# Fitting a minibinder to Bacillus exosporium protein D

This site on exosporium protein D from Bacillus poses a mixed chemical problem. A strand offers backbone hydrogen bonds, but the hydrophobic side chains around it lie among lysines and acidic residues. A binder has to cover the greasy patches while leaving those charges paired or in water.

Target sequence: MADYFLKNEKKYYKKNDRPCNSSNSDSNNCFIQNYTIFGTGDTPQDLDITTGIPRTVFENFTENHNKTLIKFSFSPAFATTIRLTIARLNHRSPLIFTLTPGDIKTFLVEDVLSITFSDTVAPSTLNLFIQQTNCICCSNSNNDESYYYNSCNDAY

The starting design, a 69-residue minibinder, pairs its second strand with the target's strand and lays its second helix alongside.

Starting sequence: GIVTVNMPGLTDEEIAREFERVRRIMLAAMRRRGLDSEAQVRAAVEAARAAFRSAKKSKRQELIMVFED

Structure prediction before any mutation:
């Protein structure tokens, strides 16, 4: 399925609630959108990880470029490490990090495809926040019916 | 490429210098990929600032940033 079509040499994208109009759509007129993948609003939430059961908290099924913020706190009270596996667009091998009780870390990773927590040997809980930053740009052409599609990463 | 900033123990001035170092690396990598429009630069800089603010809130926190080469 195409995400846009051509009519009268204009691109028409799937409509959404993100407005673009000619008065606000001049060249390089873009909006920044933060989308919370895990958490509520700006608040981290607990992720419980059962021994032997991987938790995939995010999968990206597009080829869109993204910047993904992953922030966690891992209580020193737990008796296991956690394997963090981050797959990225156009990479054969994922990023692998070992999370240790007591860790408080922030990651910013480009082009994330998936995020998985696994390989615990005891039950654990991770206080976790994941947010993606997207830039949505409107067409700056000659009318306000132009809609955006994969805005910041659709330049090619 | 992977860039790590160990936040604990840094003064505000040292954090600002680390941010500028990371900003230059990130923007150079984006330029090599053709992702250097004004809008994309603004989004990348704002994402990096948010990451630095989050990491600064805890002086024991590492910031790990991963960029395309």
């Amino acid at each position: 399925m195409a995400d846009y079509f051509l009519k009268n040499e204009k691109k028409y994208y799937k409509k959404n609630d993100r407005p673009c109009n000619s008065s606000n759509s001049d060249s390089n007129n873009c909006f920044i959108q933060n989308y919370t993948i895990f958490g509520t609003g700006d608040t981290p939430q607990d992720l419980d990880i059962t021994t032997g059961i991987p938790r995939t908290v995010f999968e990206n099924f597009t080829e869109n470029h993204n910047k993904t913020l992953i922030k966690f706190s891992f209580s020193p009270a737990f008796a296991t490490t956690i394997r963090l596996t981050i797959a990225r667009l156009n990479h054969r091998s994922p990023l692998i990090f070992t999370l240790t009780p007591g860790d408080i870390k922030t990651f910013l990773v480009e082009d994330v495809l998936s995020i998985t927590f696994s390989d615990t040997v005891a039950p654990s809980t991770l206080n976790l926040f994941i947010q993606q930053t997207n830039c949505i740009c409107c067409s700056n052409s000659n009318n306000d019916e132009s809609y955006y599609y994969n805005s910041c990463n659709d330049a090619y | 490429g992977i860039v790590t900033v160990n936040m604990p123990g840094l003064t505000d001035e040292e954090i600002a210098r680390e941010f500028e170092r990371v900003r230059r690396i990130m923007l150079a990598a984006m330029r090599r990929r053709g992702l250097d429009s004004e809008a994309q630069v603004r989004a990348a800089v704002e994402a990096a600032r948010a990451a630095f603010r989050s990491a600064k809130k805890s002086k024991r926190q590492e910031l790990i940033m991963v960029f395309e080469d």

All structures and binding outcomes here are computed predictions, not measurements. Each variant is made from the current lead, the best design so far, and compared with it. Residues belong to the binder unless marked as the target's.

## E46→Q + L63→V

With E46→Q + L63→V, predicted affinity is about unchanged. E46 in the second helix rests against target I32, and L63 in the pairing strand against target T106. Both replacements only graze these partners, though new contacts elsewhere may compensate. The starting design remains the lead.

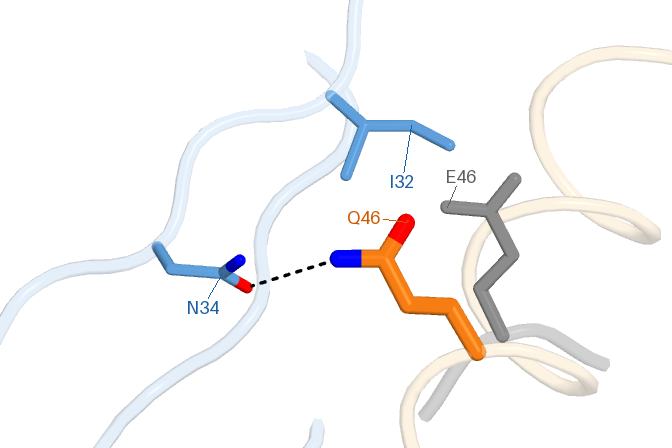
E46→Q, with the old side chain in gray, the new one in orange, and target I32 and N34 in blue. Dashes in these pictures mark polar contacts in a single prediction; the text follows the consensus of the predictions, so the two can differ.

## R60→E + Q61→I

The loop swaps R60→E + Q61→I decrease predicted affinity. R60 hardly reaches target I104, but Q61 hydrogen-bonds to target T106 and the backbone of target K105. Isoleucine's side chain cannot make such bonds, which may explain the loss. The variant cannot be placed reliably, however, and neither swap is isolated.

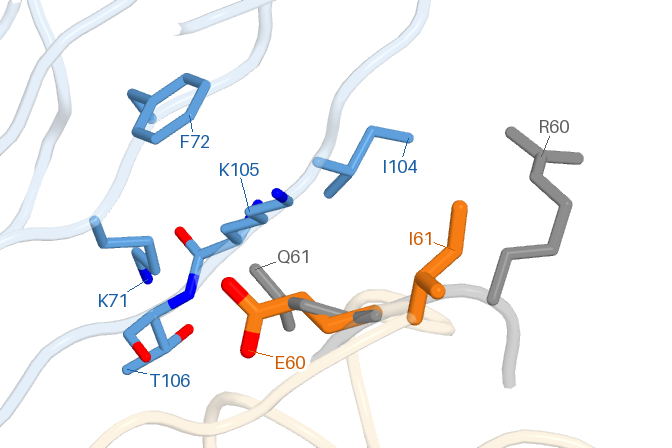
R60→E + Q61→I laid onto the earlier pose, near target I104, K105 and T106.

## A43→W

Predicted affinity increases greatly with A43→W. The alanine, in the second helix, only brushes target I32, T133 and C135. Tryptophan reaches target I32, H65, N66, K67, N134, C135 and C152, and hydrogen-bonds to the backbone of target T133. The indole seems to fill unused space with a broad surface that also carries a hydrogen-bond donor. This variant becomes the current lead.

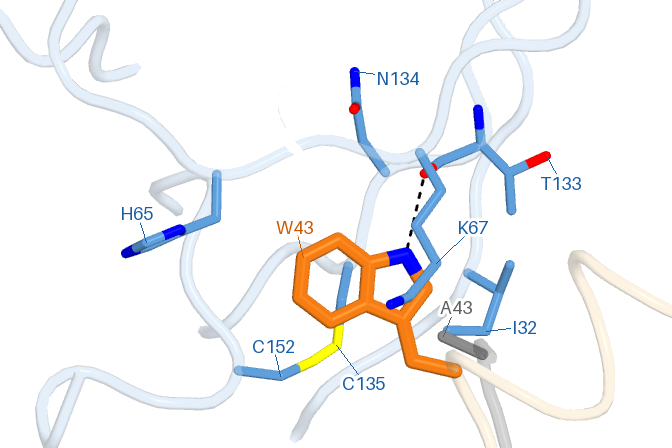
A43→W among target I32, H65, K67, T133, C135 and C152.

## R33→V

R33→V sharply decreases predicted affinity. From the first helix, arginine forms a salt bridge with target E110, whereas the short, neutral valine makes no lasting contact. W43 also loses its hydrogen bond, so the cost may extend beyond the charge pair to how the second helix sits.

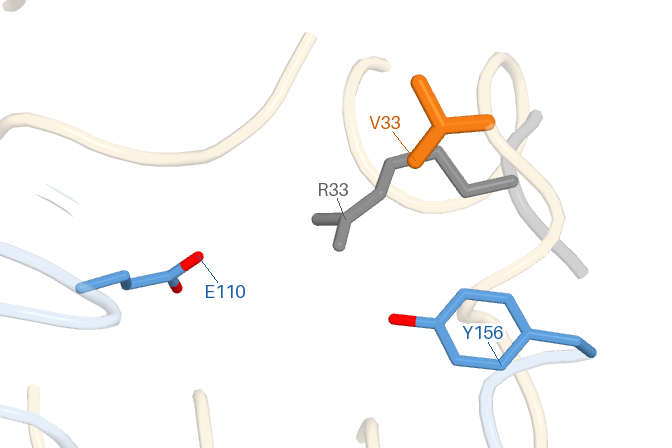
R33→V with target E110 and Y156.

## R33→N + A51→L

Together, R33→N + A51→L bring a large decrease in predicted affinity. Asparagine loses the bridge to target E110, and F67 and E68 lose contacts with that residue too. In the second helix, L51 keeps alanine's contact with target L108 and adds target T106. The valine result makes the missing arginine the likelier cause, although leucine may contribute.

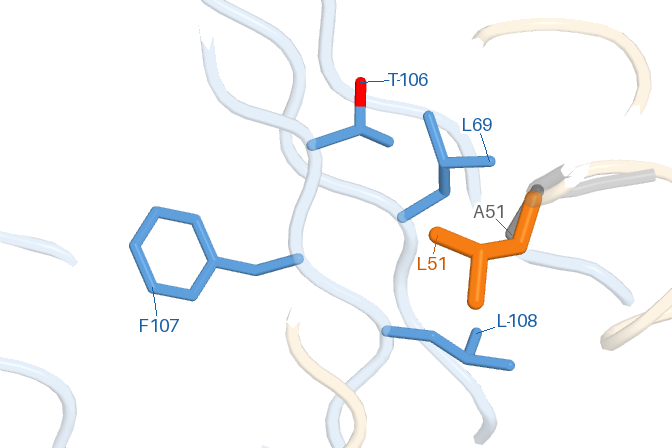
A51→L beside target L69, T106 and L108.

## A48→L + E68→N

A48→L + E68→N increases predicted affinity. Helix position 48 only skims target L108 before and after. Near the binder's end, E68 forms a salt bridge with target R88 and a hydrogen bond with target H91. Asparagine trades these for a hydrogen bond to target D111, keeping the backbone bond to target E110.

A neutral amide may sit more comfortably beside two acidic residues, but the credit cannot be divided between the swaps. Both join W43 in the current lead.

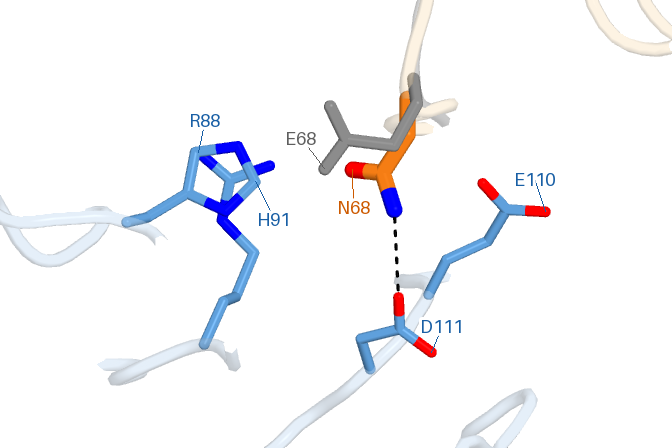
E68→N with target R88, H91, E110 and D111.

## W43→Q

Predicted affinity decreases with W43→Q. Glutamine retains the hydrogen bond to the backbone of target T133 and still touches target K67 and C135, but gives up the rest of the ring's packing. This suggests that tryptophan's breadth matters beyond its hydrogen bond.

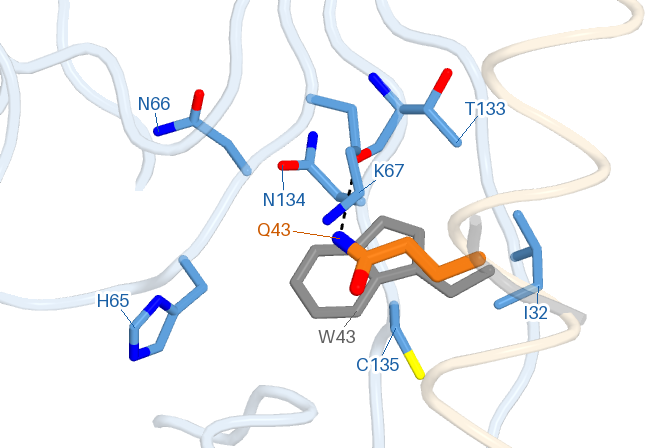
W43→Q among target I32, H65, K67, T133 and C135.

## E62→L

E62→L causes a steep decrease in predicted affinity. In the pairing strand, E62 forms a salt bridge with target K105 while its backbone bonds to that of target T106. Leucine removes a charge that may help align the strands. That remains an inference, since the variant's position on the target is uncertain.

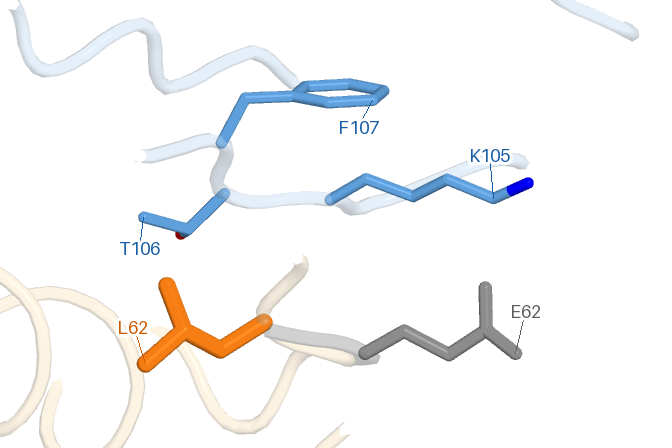
E62→L laid onto the earlier pose, beside target K105, T106 and F107.

## L35→M

The swap L35→M decreases predicted affinity. From the loop between the helices, leucine lies against target A155 and Y156, while methionine keeps only a glancing contact with the former. A flexible, unbranched chain may settle less well here.

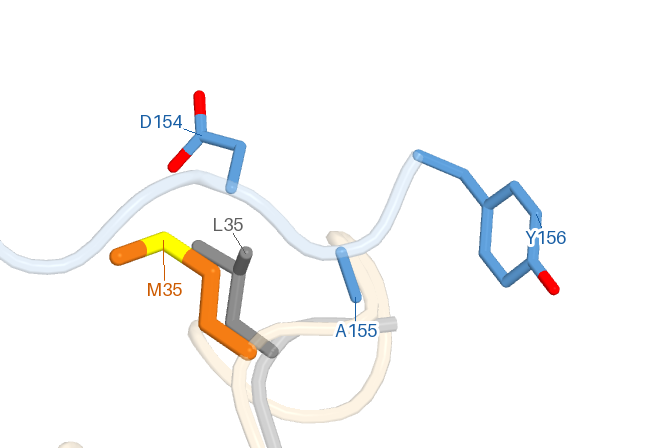
L35→M near target D154, A155 and Y156.

## L35→V

L35→V leaves predicted affinity about level. Valine preserves the contacts with target A155 and Y156, consistent with a preference for a branched hydrophobic residue. The bridge from R33 to target E110 drops out without evident cost, so that bond alone may not explain arginine's value. The current lead keeps leucine.

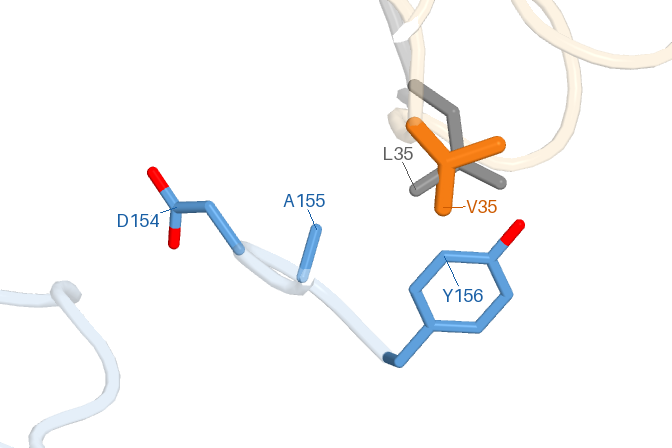
L35→V near target D154, A155 and Y156.

## F67→I

Predicted affinity holds steady with F67→I. Both side chains, at the end of the pairing strand, scarcely meet target E110, so the ring probably adds little to the interface. V66 loses its backbone bond to that target residue without apparent penalty. The swap is not kept.

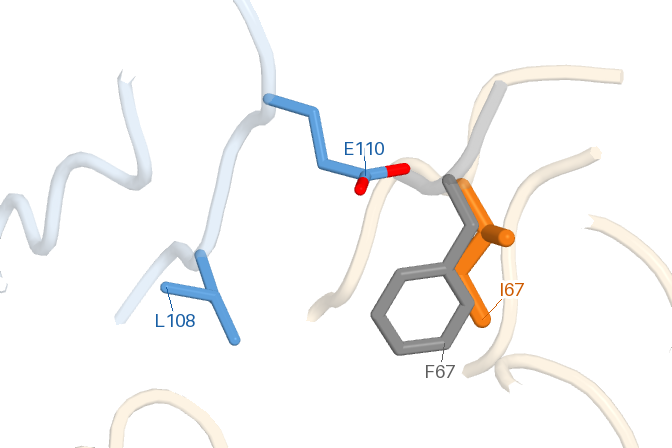
F67→I beside target L108 and E110.

## S58→E

S58→E makes no appreciable difference to predicted affinity. At the end of the second helix, serine just grazes target I104, whereas glutamate forms a salt bridge with target K71. The new pair may only repay the cost of taking its charges out of water, and Q61 also loses its bond to target T106. Serine stays.

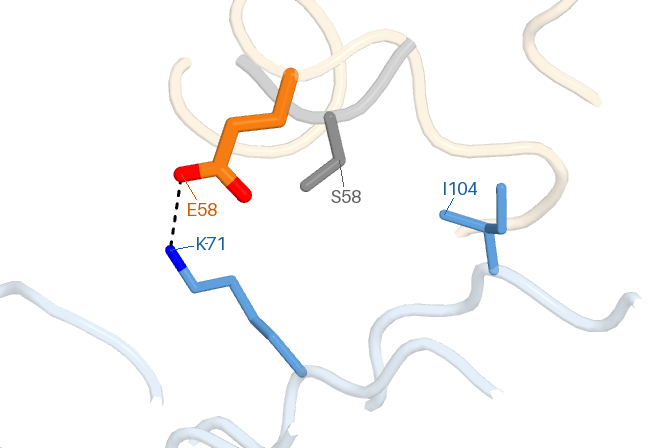
S58→E with target K71 and I104.

## V66→W

With V66→W, predicted affinity stays much the same. The strand's valine already covers target L95 and V109. Tryptophan adds target F97 and F107 but loses the backbone bond to target E110, so extra packing may be offset by poorer strand pairing. The current lead retains valine.

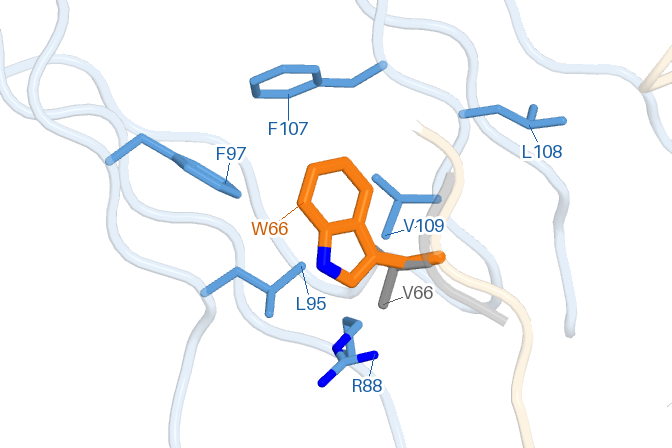
V66→W among target L95, F97, F107 and V109.

## R60→S

R60→S increases predicted affinity. Where the loop's arginine only brushes target I104, serine nestles against target K105 and hydrogen-bonds to target T106, a bond Q61 gives up. A47, A55 and S58 gain contacts with target L108, T106 and K71, respectively. A small, neutral residue may let both loop and helix settle closer to this lysine-bearing surface. The swap enters the current lead.

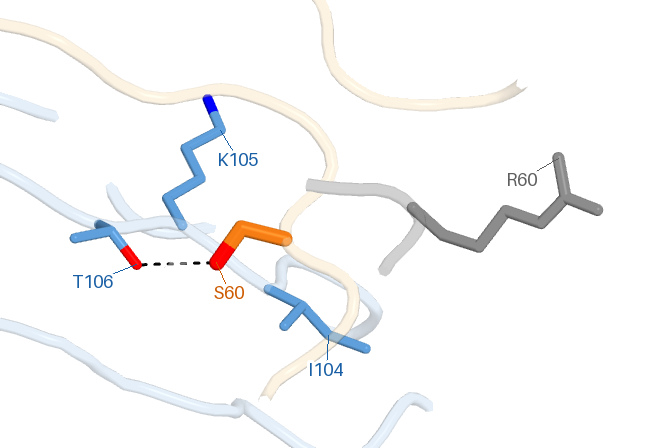
R60→S with the old binder laid onto the new pose, beside target I104, K105 and T106.

## A47→P

Predicted affinity is essentially unmoved by A47→P. Proline touches target K67, L108 and T133, just as alanine does. It usually strains a helix, and the contacts do not show why it is tolerated here. Alanine is retained.

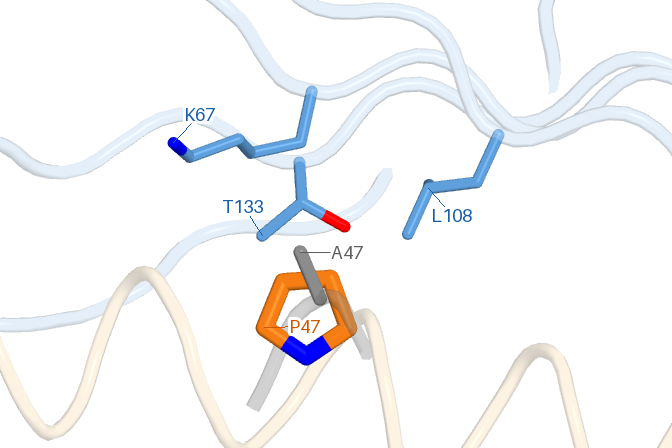
A47→P against target K67, L108 and T133.

## R33→E + A39→R

The pair R33→E + A39→R yields about the same predicted affinity. E33 loses the bridge to target E110 and finds no stable partner. In the second helix, R39 replaces alanine's faint contacts with packing against target S27, C30 and C152 and a salt bridge to target D154. This gain may balance a loss at position 33, but neither swap is tested alone, and neither is carried forward.

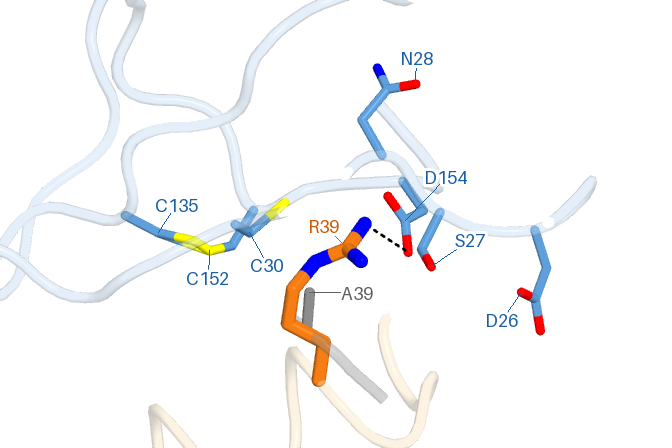
A39→R with target S27, C30, C152 and D154.

## N68→G

N68→G has little effect on predicted affinity. Glycine keeps the backbone bond to target E110 and loses the hydrogen bond to target D111, which now pairs with R33. The amide therefore looks dispensable, and any earlier benefit at this position may have come from removing glutamate's charge. The current lead stands.

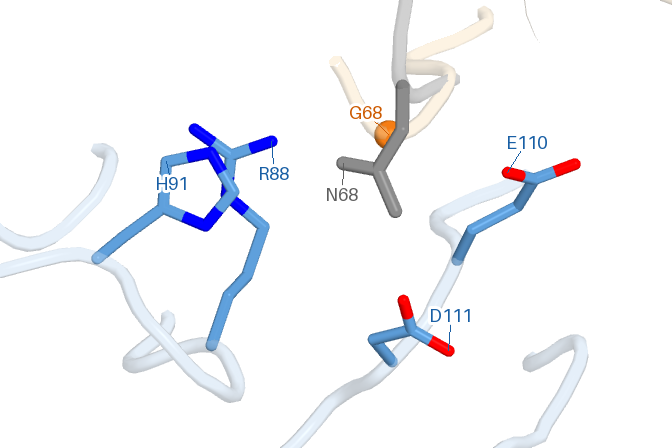
N68→G with target R88, H91, E110 and D111.

## A43→W + A48→L + R60→S + E68→N

The best design overall carries these four swaps. Its predicted affinity is far higher than the starting design's, and its interface is modelled with confidence.

Final sequence: GIVTVNMPGLTDEEIAREFERVRRIMLAAMRRRGLDSEAQVRWAVEALRAAFRSAKKSKSQELIMVFND

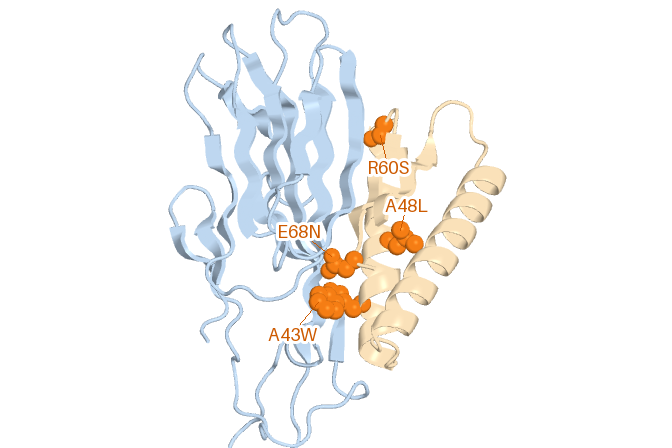
The final complex, with the target in pale blue, the binder in pale orange and the side chains that differ from the start as orange spheres.

## What this target wants from a binder

The predictions favor a strand whose positions 62, 64 and 66 pair with the backbone of target T106, L108 and E110, together with a broad aromatic side chain at helix position 43 that can hydrogen-bond to target T133. They also favor glutamate at 62 opposite target K105 and arginine at 33 near target E110.

Around this core, the preferences are a small polar residue at 60, a branched hydrophobic one at 35 and, more tentatively, a neutral one at 68. The predictions argue against shrinking W43, making 62 hydrophobic, placing methionine at 35, or removing R33 without a possible compensating contact. Extra bulk at 66 and an added salt bridge at 58 bring no predicted gain.